Designing an antibody Fv against a TusA family sulfurtransferase

The target, a TusA family sulfurtransferase protein from Thermoprotei: MCSEEVDLRYTPISCTSHPVVRLRNVIGSLVERGVREVRVFFKAEDIPEDIMKLFLSKHGYLVKESRRLDDGSLMFIARREM

The starting antibody Fv: VH: EVQLQESGAELMKPGASVKISCKATGYTYNDYIMEWIKQRPGHSLEWIGEIYSSSSYIYYNEKVKGKVTFTADASSNTAYMQLSSLTSEDSAVYYCAREVGGLTYWGQGTTLTVSS VL: DIELTQSPATLSVTPGDSVSLSCRASQSAYSNLHWYQQKSHESPRLLIKYISVRDSGIPSRFSGSGSGTDFTLSINSVETEDFGVYFCQQDSSFTPTFGGGTKLDIK

Predicted complex (target, then binder):
Amino acid sequence: MCSEEVDLRYTPISCTSHPVVRLRNVIGSLVERGVREVRVFFKAEDIPEDIMKLFLSKHGYLVKESRRLDDGSLMFIARREM
Amino acid sequence: EVQLQESGAELMKPGASVKISCKATGYTYNDYIMEWIKQRPGHSLEWIGEIYSSSSYIYYNEKVKGKVTFTADASSNTAYMQLSSLTSEDSAVYYCAREVGGLTYWGQGTTLTVSS
Amino acid sequence: DIELTQSPATLSVTPGDSVSLSCRASQSAYSNLHWYQQKSHESPRLLIKYISVRDSGIPSRFSGSGSGTDFTLSINSVETEDFGVYFCQQDSSFTPTFGGGTKLDIK
Repeated sequence: MCSEEVDLRYTPISCTSHPVVRLRNVIGSLVERGVREVRVFFKAEDIPEDIMKLFLSKHGYLVKESRRLDDGSLMFIARREM
Repeated sequence: EVQLQESGAELMKPGASVKISCKATGYTYNDYIMEWIKQRPGHSLEWIGEIYSSSSYIYYNEKVKGKVTFTADASSNTAYMQLSSLTSEDSAVYYCAREVGGLTYWGQGTTLTVSS
Repeated sequence: DIELTQSPATLSVTPGDSVSLSCRASQSAYSNLHWYQQKSHESPRLLIKYISVRDSGIPSRFSGSGSGTDFTLSINSVETEDFGVYFCQQDSSFTPTFGGGTKLDIK
């Protein structure tokens, strides 16, 4: 099973570059290509954990694991239900 | 299977308020995002906004600010949309929908008629 | 907001014809473009998501293509159950928007 990574930790926040907008645009490509597992790196201050979980579920990715990283950021592993 | 059941048709007078409900059943999870869509006769579909059932995050289309209020009751899996100060422009079919890569699940629609 | 312009407004065909419906976006919608079918007195039904991915249970005669600002829904060999209105929708921006629809009529 191939995993794809999406790293949102260093996306500048603006009306055109907010991490949520970048994720939305990338995740469409992932779904189109049939990617079943994604690893998302993000800062909770940019996107609250509950909102990230709901946003991923909006695109069919259910969070299966979350990890806090050494720099205080988070990583979710989410899998797409068939 | 996931099903969205909306409240029944409403006939209202101008200036009144109405509250439309959308109950989700067959759901595996208690948390969800509910989308609300308006369709006036002879018009396309219009996105009204969305509500996250487990949080206070609500997003409205700018065109409907001041007209629409979303609430939710996570314990009953029910989302609500209240329309205030009704006018004839509010006459439409209102859908709730859930997005799972596109708007996959739709309620049956609630017809609102505003007439004097 | 991203405006979606659908053409033609109405398309009259006989069963068995193959058709293409156009959706053009005022700016890039990336891959976040979806197609819906709405029959008279029914809720919309998701057909194609993310440009080209058929939703579960959608017949293979429906296909989607395109990129950026130009998108196409194709129906190979139209069946009588396919008549209705087709909408494109983008959710690339914070405010999702729908096209005006293409009505597919029996000729």

The site lay mainly on two helical stretches of the target, one bearing Val21, Arg24, Asn25, Gly28, Val31 and Glu32, the other Ile51, Leu54, Lys58 and His59. The light chain mostly faced the first and the heavy chain the second, where heavy-chain Glu35, Glu50 and Glu99 formed salt bridges with Lys58.

Every structure and outcome described here was computed, not measured. Each trial was built on and compared with the template, the best design up to that point. Residues are numbered sequentially along each chain.

1. Light-chain Y50L replaced a CDR-L2 tyrosine that rested against the target's Gly28, Val31 and His59 and hydrogen-bonded to His59. Predicted affinity fell, and the template stayed. The variant could not be placed reliably on the target. Leucine is hydrophobic but lacks the flat ring and hydroxyl, either of which may have mattered.

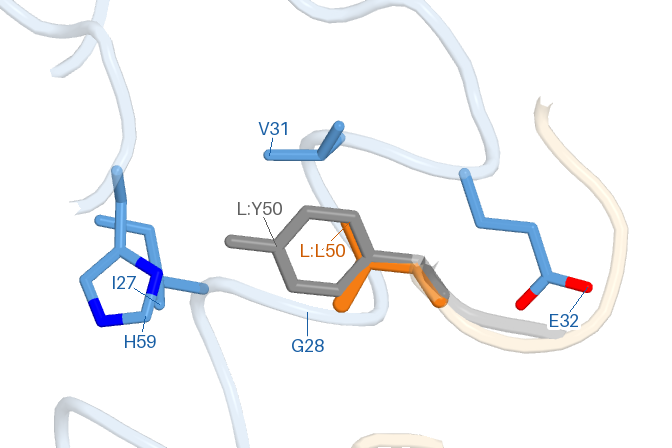
Light-chain Y50L overlaid on the template's pose near target Gly28, Val31 and His59, with the old side chain gray, the new one orange and target residues blue. Each close-up shows one of several predicted models, with close polar atoms joined by dashes; the text goes by what most predictions agree on, which may be fewer bonds.

2. This trial combined heavy-chain G101R with light-chain S52K and S93G. Gly101, in CDR-H3, had a backbone hydrogen bond with target Lys58, while the serines only grazed Glu32 and Arg24, respectively. Predicted affinity was essentially unchanged, so none was kept. Arg101 lay against Leu62 and, with heavy-chain Gly102, bonded to the backbone of Ser57. Lys52 met Glu32, and the Gly93 backbone bonded to Arg24. The added contacts brought no net predicted gain.

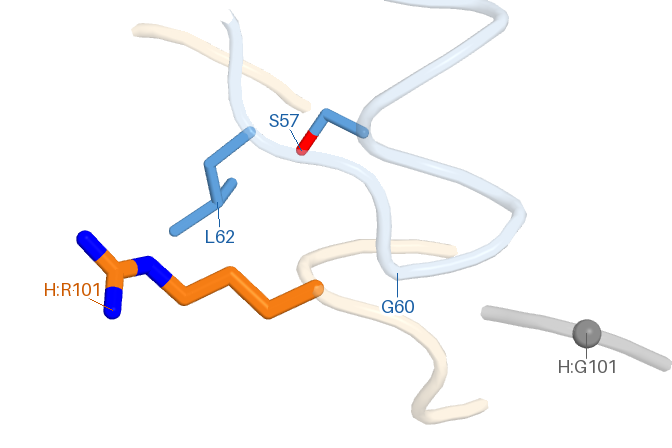
Heavy-chain G101R beside target Ser57, Gly60 and Leu62, with the template overlaid on the new pose.

3. Heavy-chain I33L, S55N and G101F came together. Ile33 packed against target Leu54 and Lys58, Ser55 brushed Ile51, and Gly101 bonded to the Lys58 backbone. The predicted effect was negative, and the set was dropped. With no dependable pose, the loss could not be traced to any one replacement.

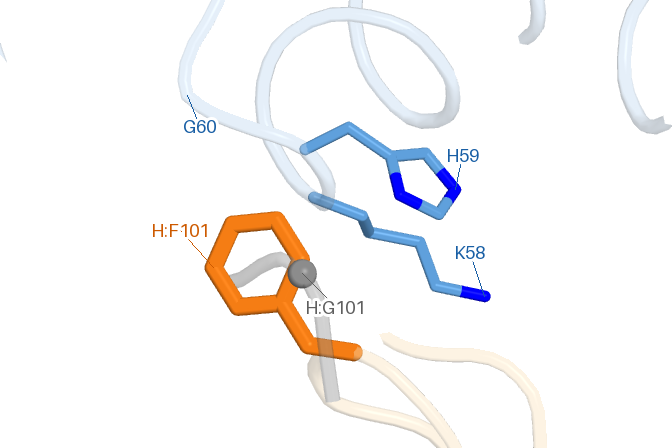
Heavy-chain G101F near target Lys58, His59 and Gly60.

4. Light-chain N32T changed a CDR-L1 asparagine that lay against target Arg24 and hydrogen-bonded to its backbone. Predicted affinity fell, so Asn32 stayed. The binding arrangement became uncertain, perhaps because the shorter, branched threonine could not reach the backbone as the amide had.

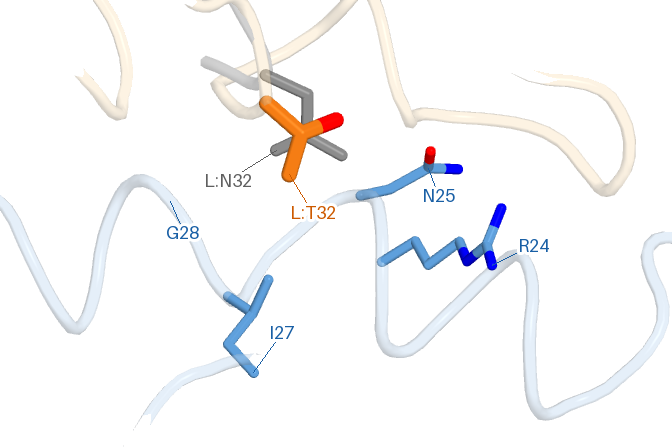
Light-chain N32T near target Arg24, Asn25, Ile27 and Gly28.

5. Heavy-chain Y29I was paired with light-chain V53Y. Tyr29 had no consistent target contact, and Val53 just reached Val31 and Glu32. The pair lowered predicted affinity and was discarded. No trustworthy pose emerged. A ring at 53 might have crowded the interface, or losing Tyr29 might have unsettled CDR-H1.

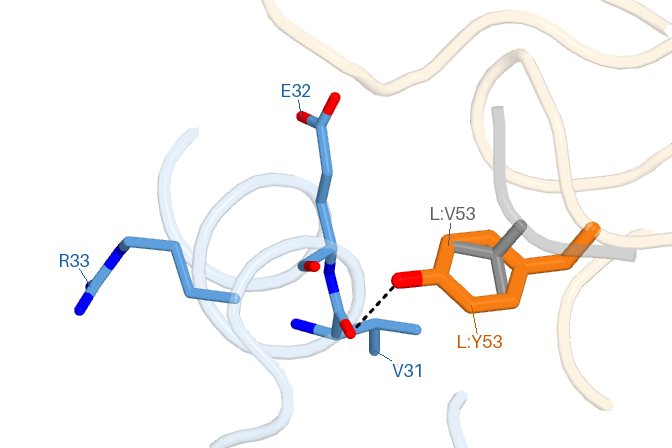
Light-chain V53Y near target Val31, Glu32 and Arg33.

6. Heavy-chain D31T and light-chain Y50A replaced an aspartate that skimmed target Leu54 and the tyrosine covering Gly28, Val31 and His59. The predicted effect was negative, leaving the template in place. The pose was again unresolved. Given trial 1, losing the tyrosine was the likelier cause, although D31T may have contributed.

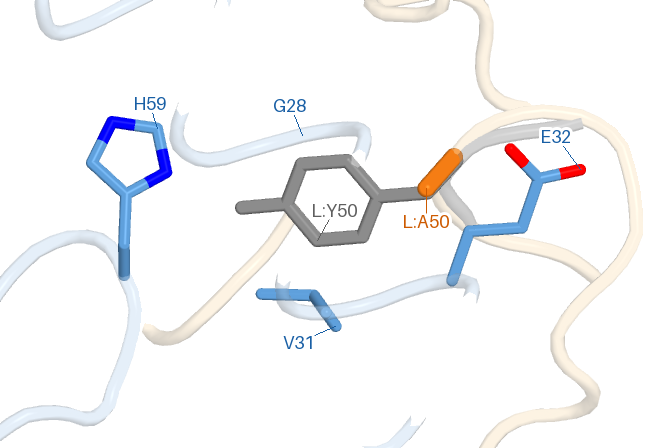
Light-chain Y50A overlaid on the template's pose near target Gly28, Val31 and His59.

7. Heavy-chain G101R was joined by light-chain D91E in CDR-L3. Both old residues hydrogen-bonded through their backbones, Gly101 to target Lys58 and Asp91 to Arg24. Predicted affinity rose, and the pair entered the template. Glu91 formed a salt bridge with Lys58, while heavy-chain Glu50 lost its own. Arg101 again packed against Leu62, the backbones of Arg101 and Gly102 bonded to Ser57, and heavy-chain Asp31 settled against Leu54. Glutamate's extra carbon plausibly let it reach the lysine, but neither replacement was tested alone.

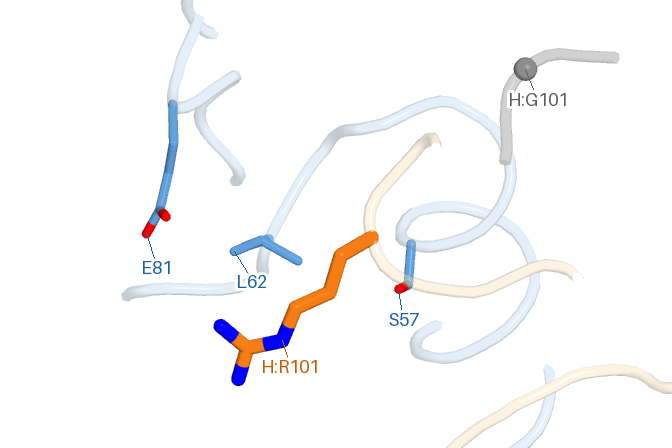
Heavy-chain G101R beside target Ser57, Leu62 and Glu81, with the template overlaid on the new pose.

8. Light-chain Y50H put an imidazole in place of the phenol that contacted target Gly28, Val31 and His59. Predicted affinity fell sharply, and tyrosine was retained. No reliable pose was found. Considered with leucine and alanine, this suggested that neither hydrophobicity nor a smaller polar ring could substitute for tyrosine's broad face and far-reaching hydroxyl.

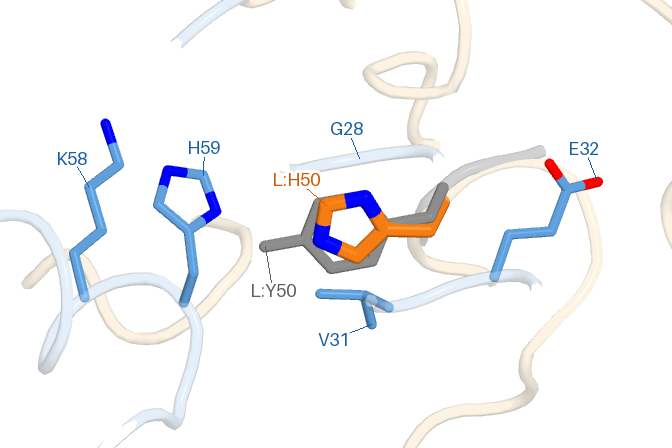
Light-chain Y50H overlaid on the template's pose near target Gly28, Val31 and His59.

9. Heavy-chain I33D altered the CDR-H1 isoleucine lying against target Leu54 and Lys58. The predicted effect was strongly negative, and the template stood. The complex could not be modelled with confidence. Despite the nearby lysine, aspartate probably removed useful nonpolar packing and buried a charge in an already acidic part of the antibody.

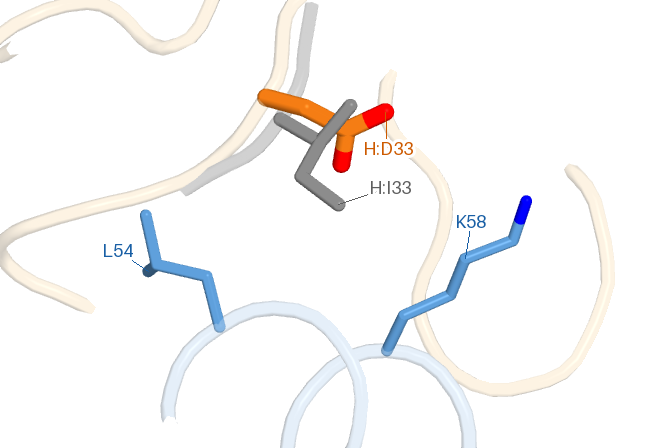
Heavy-chain I33D overlaid on the template's pose near target Leu54 and Lys58.

10. Heavy-chain D31G accompanied light-chain V53I and P96Y. Asp31 rested on target Leu54, Val53 grazed Val31 and Glu32, and Pro96 had no regular contact. The predicted effect was positive, and all three were carried forward. Tyr96 lay against Arg24 and hydrogen-bonded to both Arg24 and Lys58, and the light-chain Phe94 backbone gained a bond to Arg24. Ile53 packed against Val31, while Gly31 hardly touched Leu54. Linking the two helices through Tyr96 was a plausible benefit, though its share could not be separated.

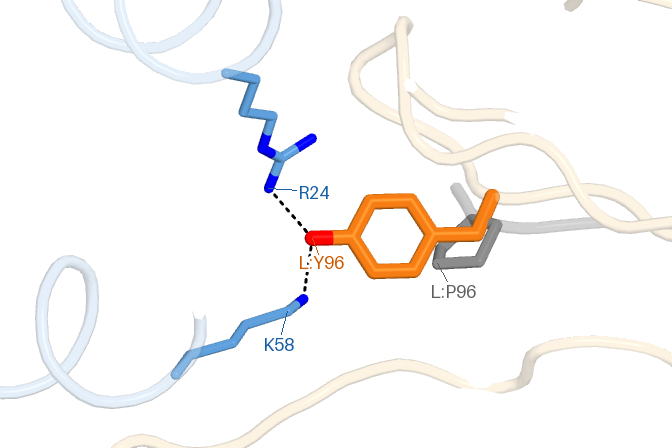
Light-chain P96Y beside target Arg24 and Lys58.

11. Light-chain S31Q and S92G changed two serines. Ser31 sat against target Gly28 and Glu32 and hydrogen-bonded to Glu32, while Ser92 bonded to Asn25. Predicted affinity dropped steeply, so both serines stayed. The variant had no well-defined pose. Glutamine may have been too long for the close approach to Gly28, and glycine offered no hydroxyl; either could have been responsible.

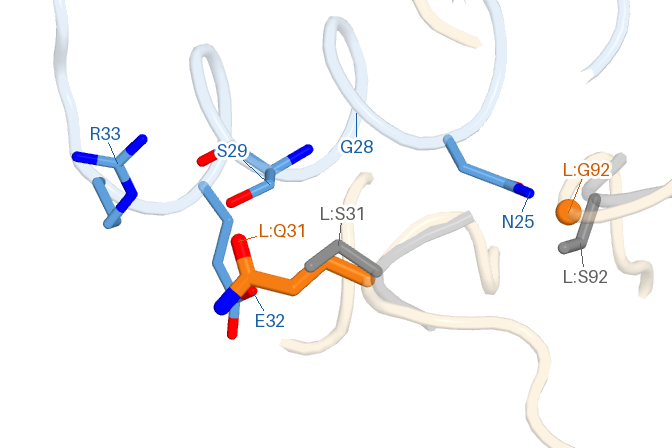
Light-chain S31Q and S92G overlaid on the template's pose near target Asn25, Gly28 and Glu32.

12. Heavy-chain E99T replaced a CDR-H3 glutamate that packed against target Lys58 and formed a salt bridge with it. Predicted affinity held about level, and Glu99 remained. Threonine kept the packing without the charge pairing. Heavy-chain Glu35 and light-chain Glu91 still engaged the lysine, perhaps making another acid dispensable.

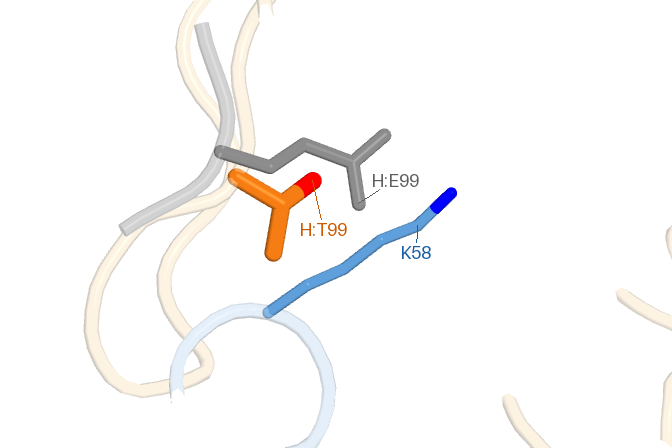
Heavy-chain E99T beside target Lys58.

13. Light-chain S52K was tried alone, at the CDR-L2 serine that just brushed target Glu32. Predicted affinity rose, and the lysine joined the template. It too scarcely touched Glu32, so the contacts did not explain the gain. Longer-range attraction between the opposite charges was one possibility, although the combination in trial 2 had shown no net benefit.

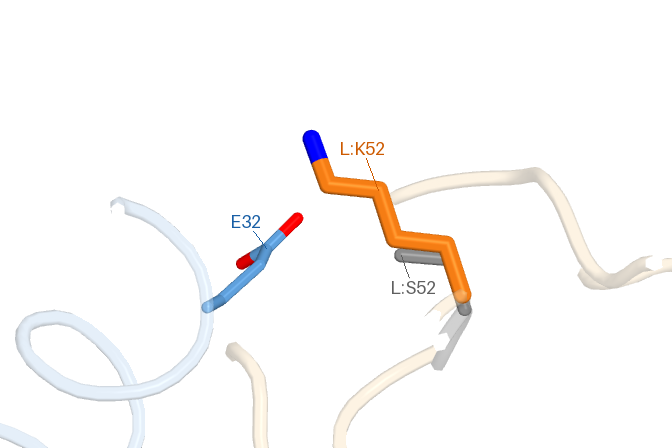
Light-chain S52K beside target Glu32.

14. Light-chain S93G removed the side chain of a serine whose backbone now hydrogen-bonded to target Arg24. The predicted effect was neutral, and the template was unchanged. Glycine preserved that bond, which needed no side chain. Bonds from light-chain Asn32 to Asn25 and from Tyr96 to Lys58 disappeared without evident cost.

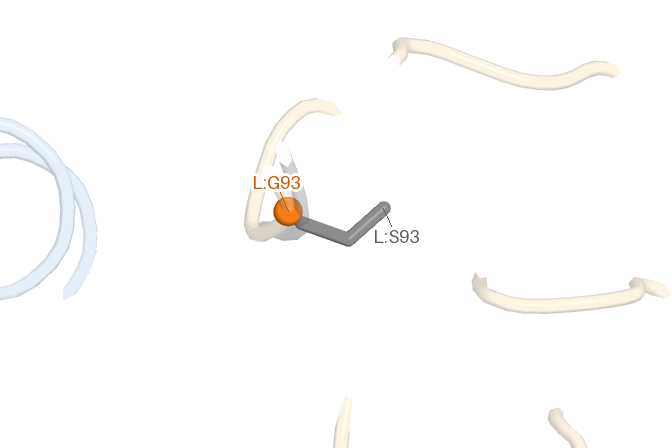
Light-chain S93G, with no target residue near enough to be drawn.

15. Heavy-chain I33V, I58A and Y59P were introduced together. Ile33 packed against target Leu54 and Lys58; in CDR-H2, Ile58 had no lasting contact and Tyr59 grazed Val20 and Arg24. The predicted effect was positive, and this variant became the template. Val33 kept both contacts, while Ala58 and Pro59 made no steady ones. Heavy-chain Glu50 moved its salt bridge from Arg24 back to Lys58, and light-chain Ile51 gained packing against Glu32. The benefit may have been indirect, through an adjusted loop shape or fit, and no single replacement could be credited.

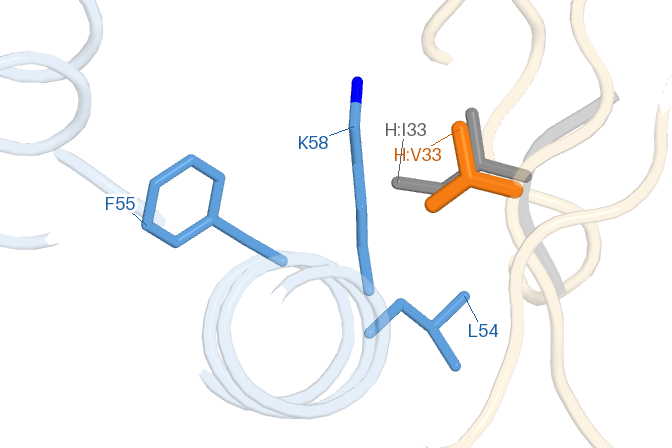
Heavy-chain I33V beside target Leu54, Phe55 and Lys58.

16. Heavy-chain R101H was combined with light-chain Y30R. Arg101 bonded to target Ser57 through its backbone, packed against Leu62 and by now formed a salt bridge with Glu81; Tyr30 rested on Asn25. Predicted affinity fell, and neither was adopted. Arg30 still met Asn25, but His101 gave up the arginine's contacts to lie against Gly60 and Arg80, and light-chain Glu91 lost its bridge to Lys58. The lost charge pairs were a likely cause, though Y30R may also have played a part.

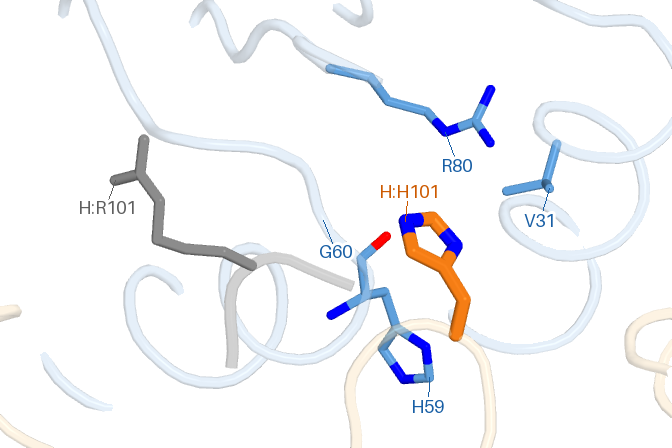
Heavy-chain R101H near target His59, Gly60 and Arg80, with the template overlaid on the new pose.

The best design overall came from trial 15. It carried heavy-chain D31G, I33V, I58A, Y59P and G101R, and light-chain S52K, V53I, D91E and P96Y. Its predicted affinity was far above that of the start, and its interface was modelled with confidence.

The final design: VH: EVQLQESGAELMKPGASVKISCKATGYTYNGYVMEWIKQRPGHSLEWIGEIYSSSSYAPYNEKVKGKVTFTADASSNTAYMQLSSLTSEDSAVYYCAREVRGLTYWGQGTTLTVSS VL: DIELTQSPATLSVTPGDSVSLSCRASQSAYSNLHWYQQKSHESPRLLIKYIKIRDSGIPSRFSGSGSGTDFTLSINSVETEDFGVYFCQQESSFTYTFGGGTKLDIK

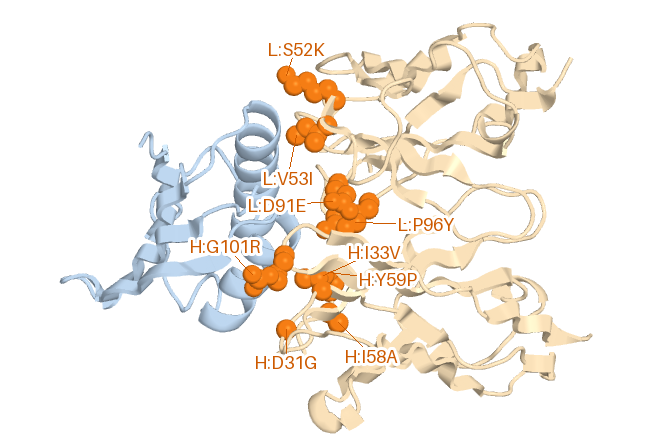
The whole final complex, with the target pale blue, the antibody pale orange and side chains differing from the start as orange spheres.

The predictions favored surrounding target Lys58 with glutamates, at heavy-chain 35 and 50 and light-chain 91, while the acid at heavy-chain 99 appeared optional. They favored a branched nonpolar residue at heavy-chain 33 against Leu54, and the best design had heavy-chain Tyr52 and Tyr57 over Ile51. Arginine at heavy-chain 101 reached Leu62 and Glu81, although its benefit appeared only in combination.

On the light chain, the predictions favored tyrosine at 50 over Gly28, Val31 and His59, asparagine at 32 by Arg24, and lysine at 52 near Glu32. With less certainty, they supported small hydroxyl side chains at 31 and 92, isoleucine at 53 against Val31, and tyrosine at 96 between Arg24 and Lys58. They argued against replacing light-chain Tyr50, shortening light-chain Asn32 to threonine, exchanging light-chain Ser31 and Ser92 together, or placing an acid at heavy-chain 33.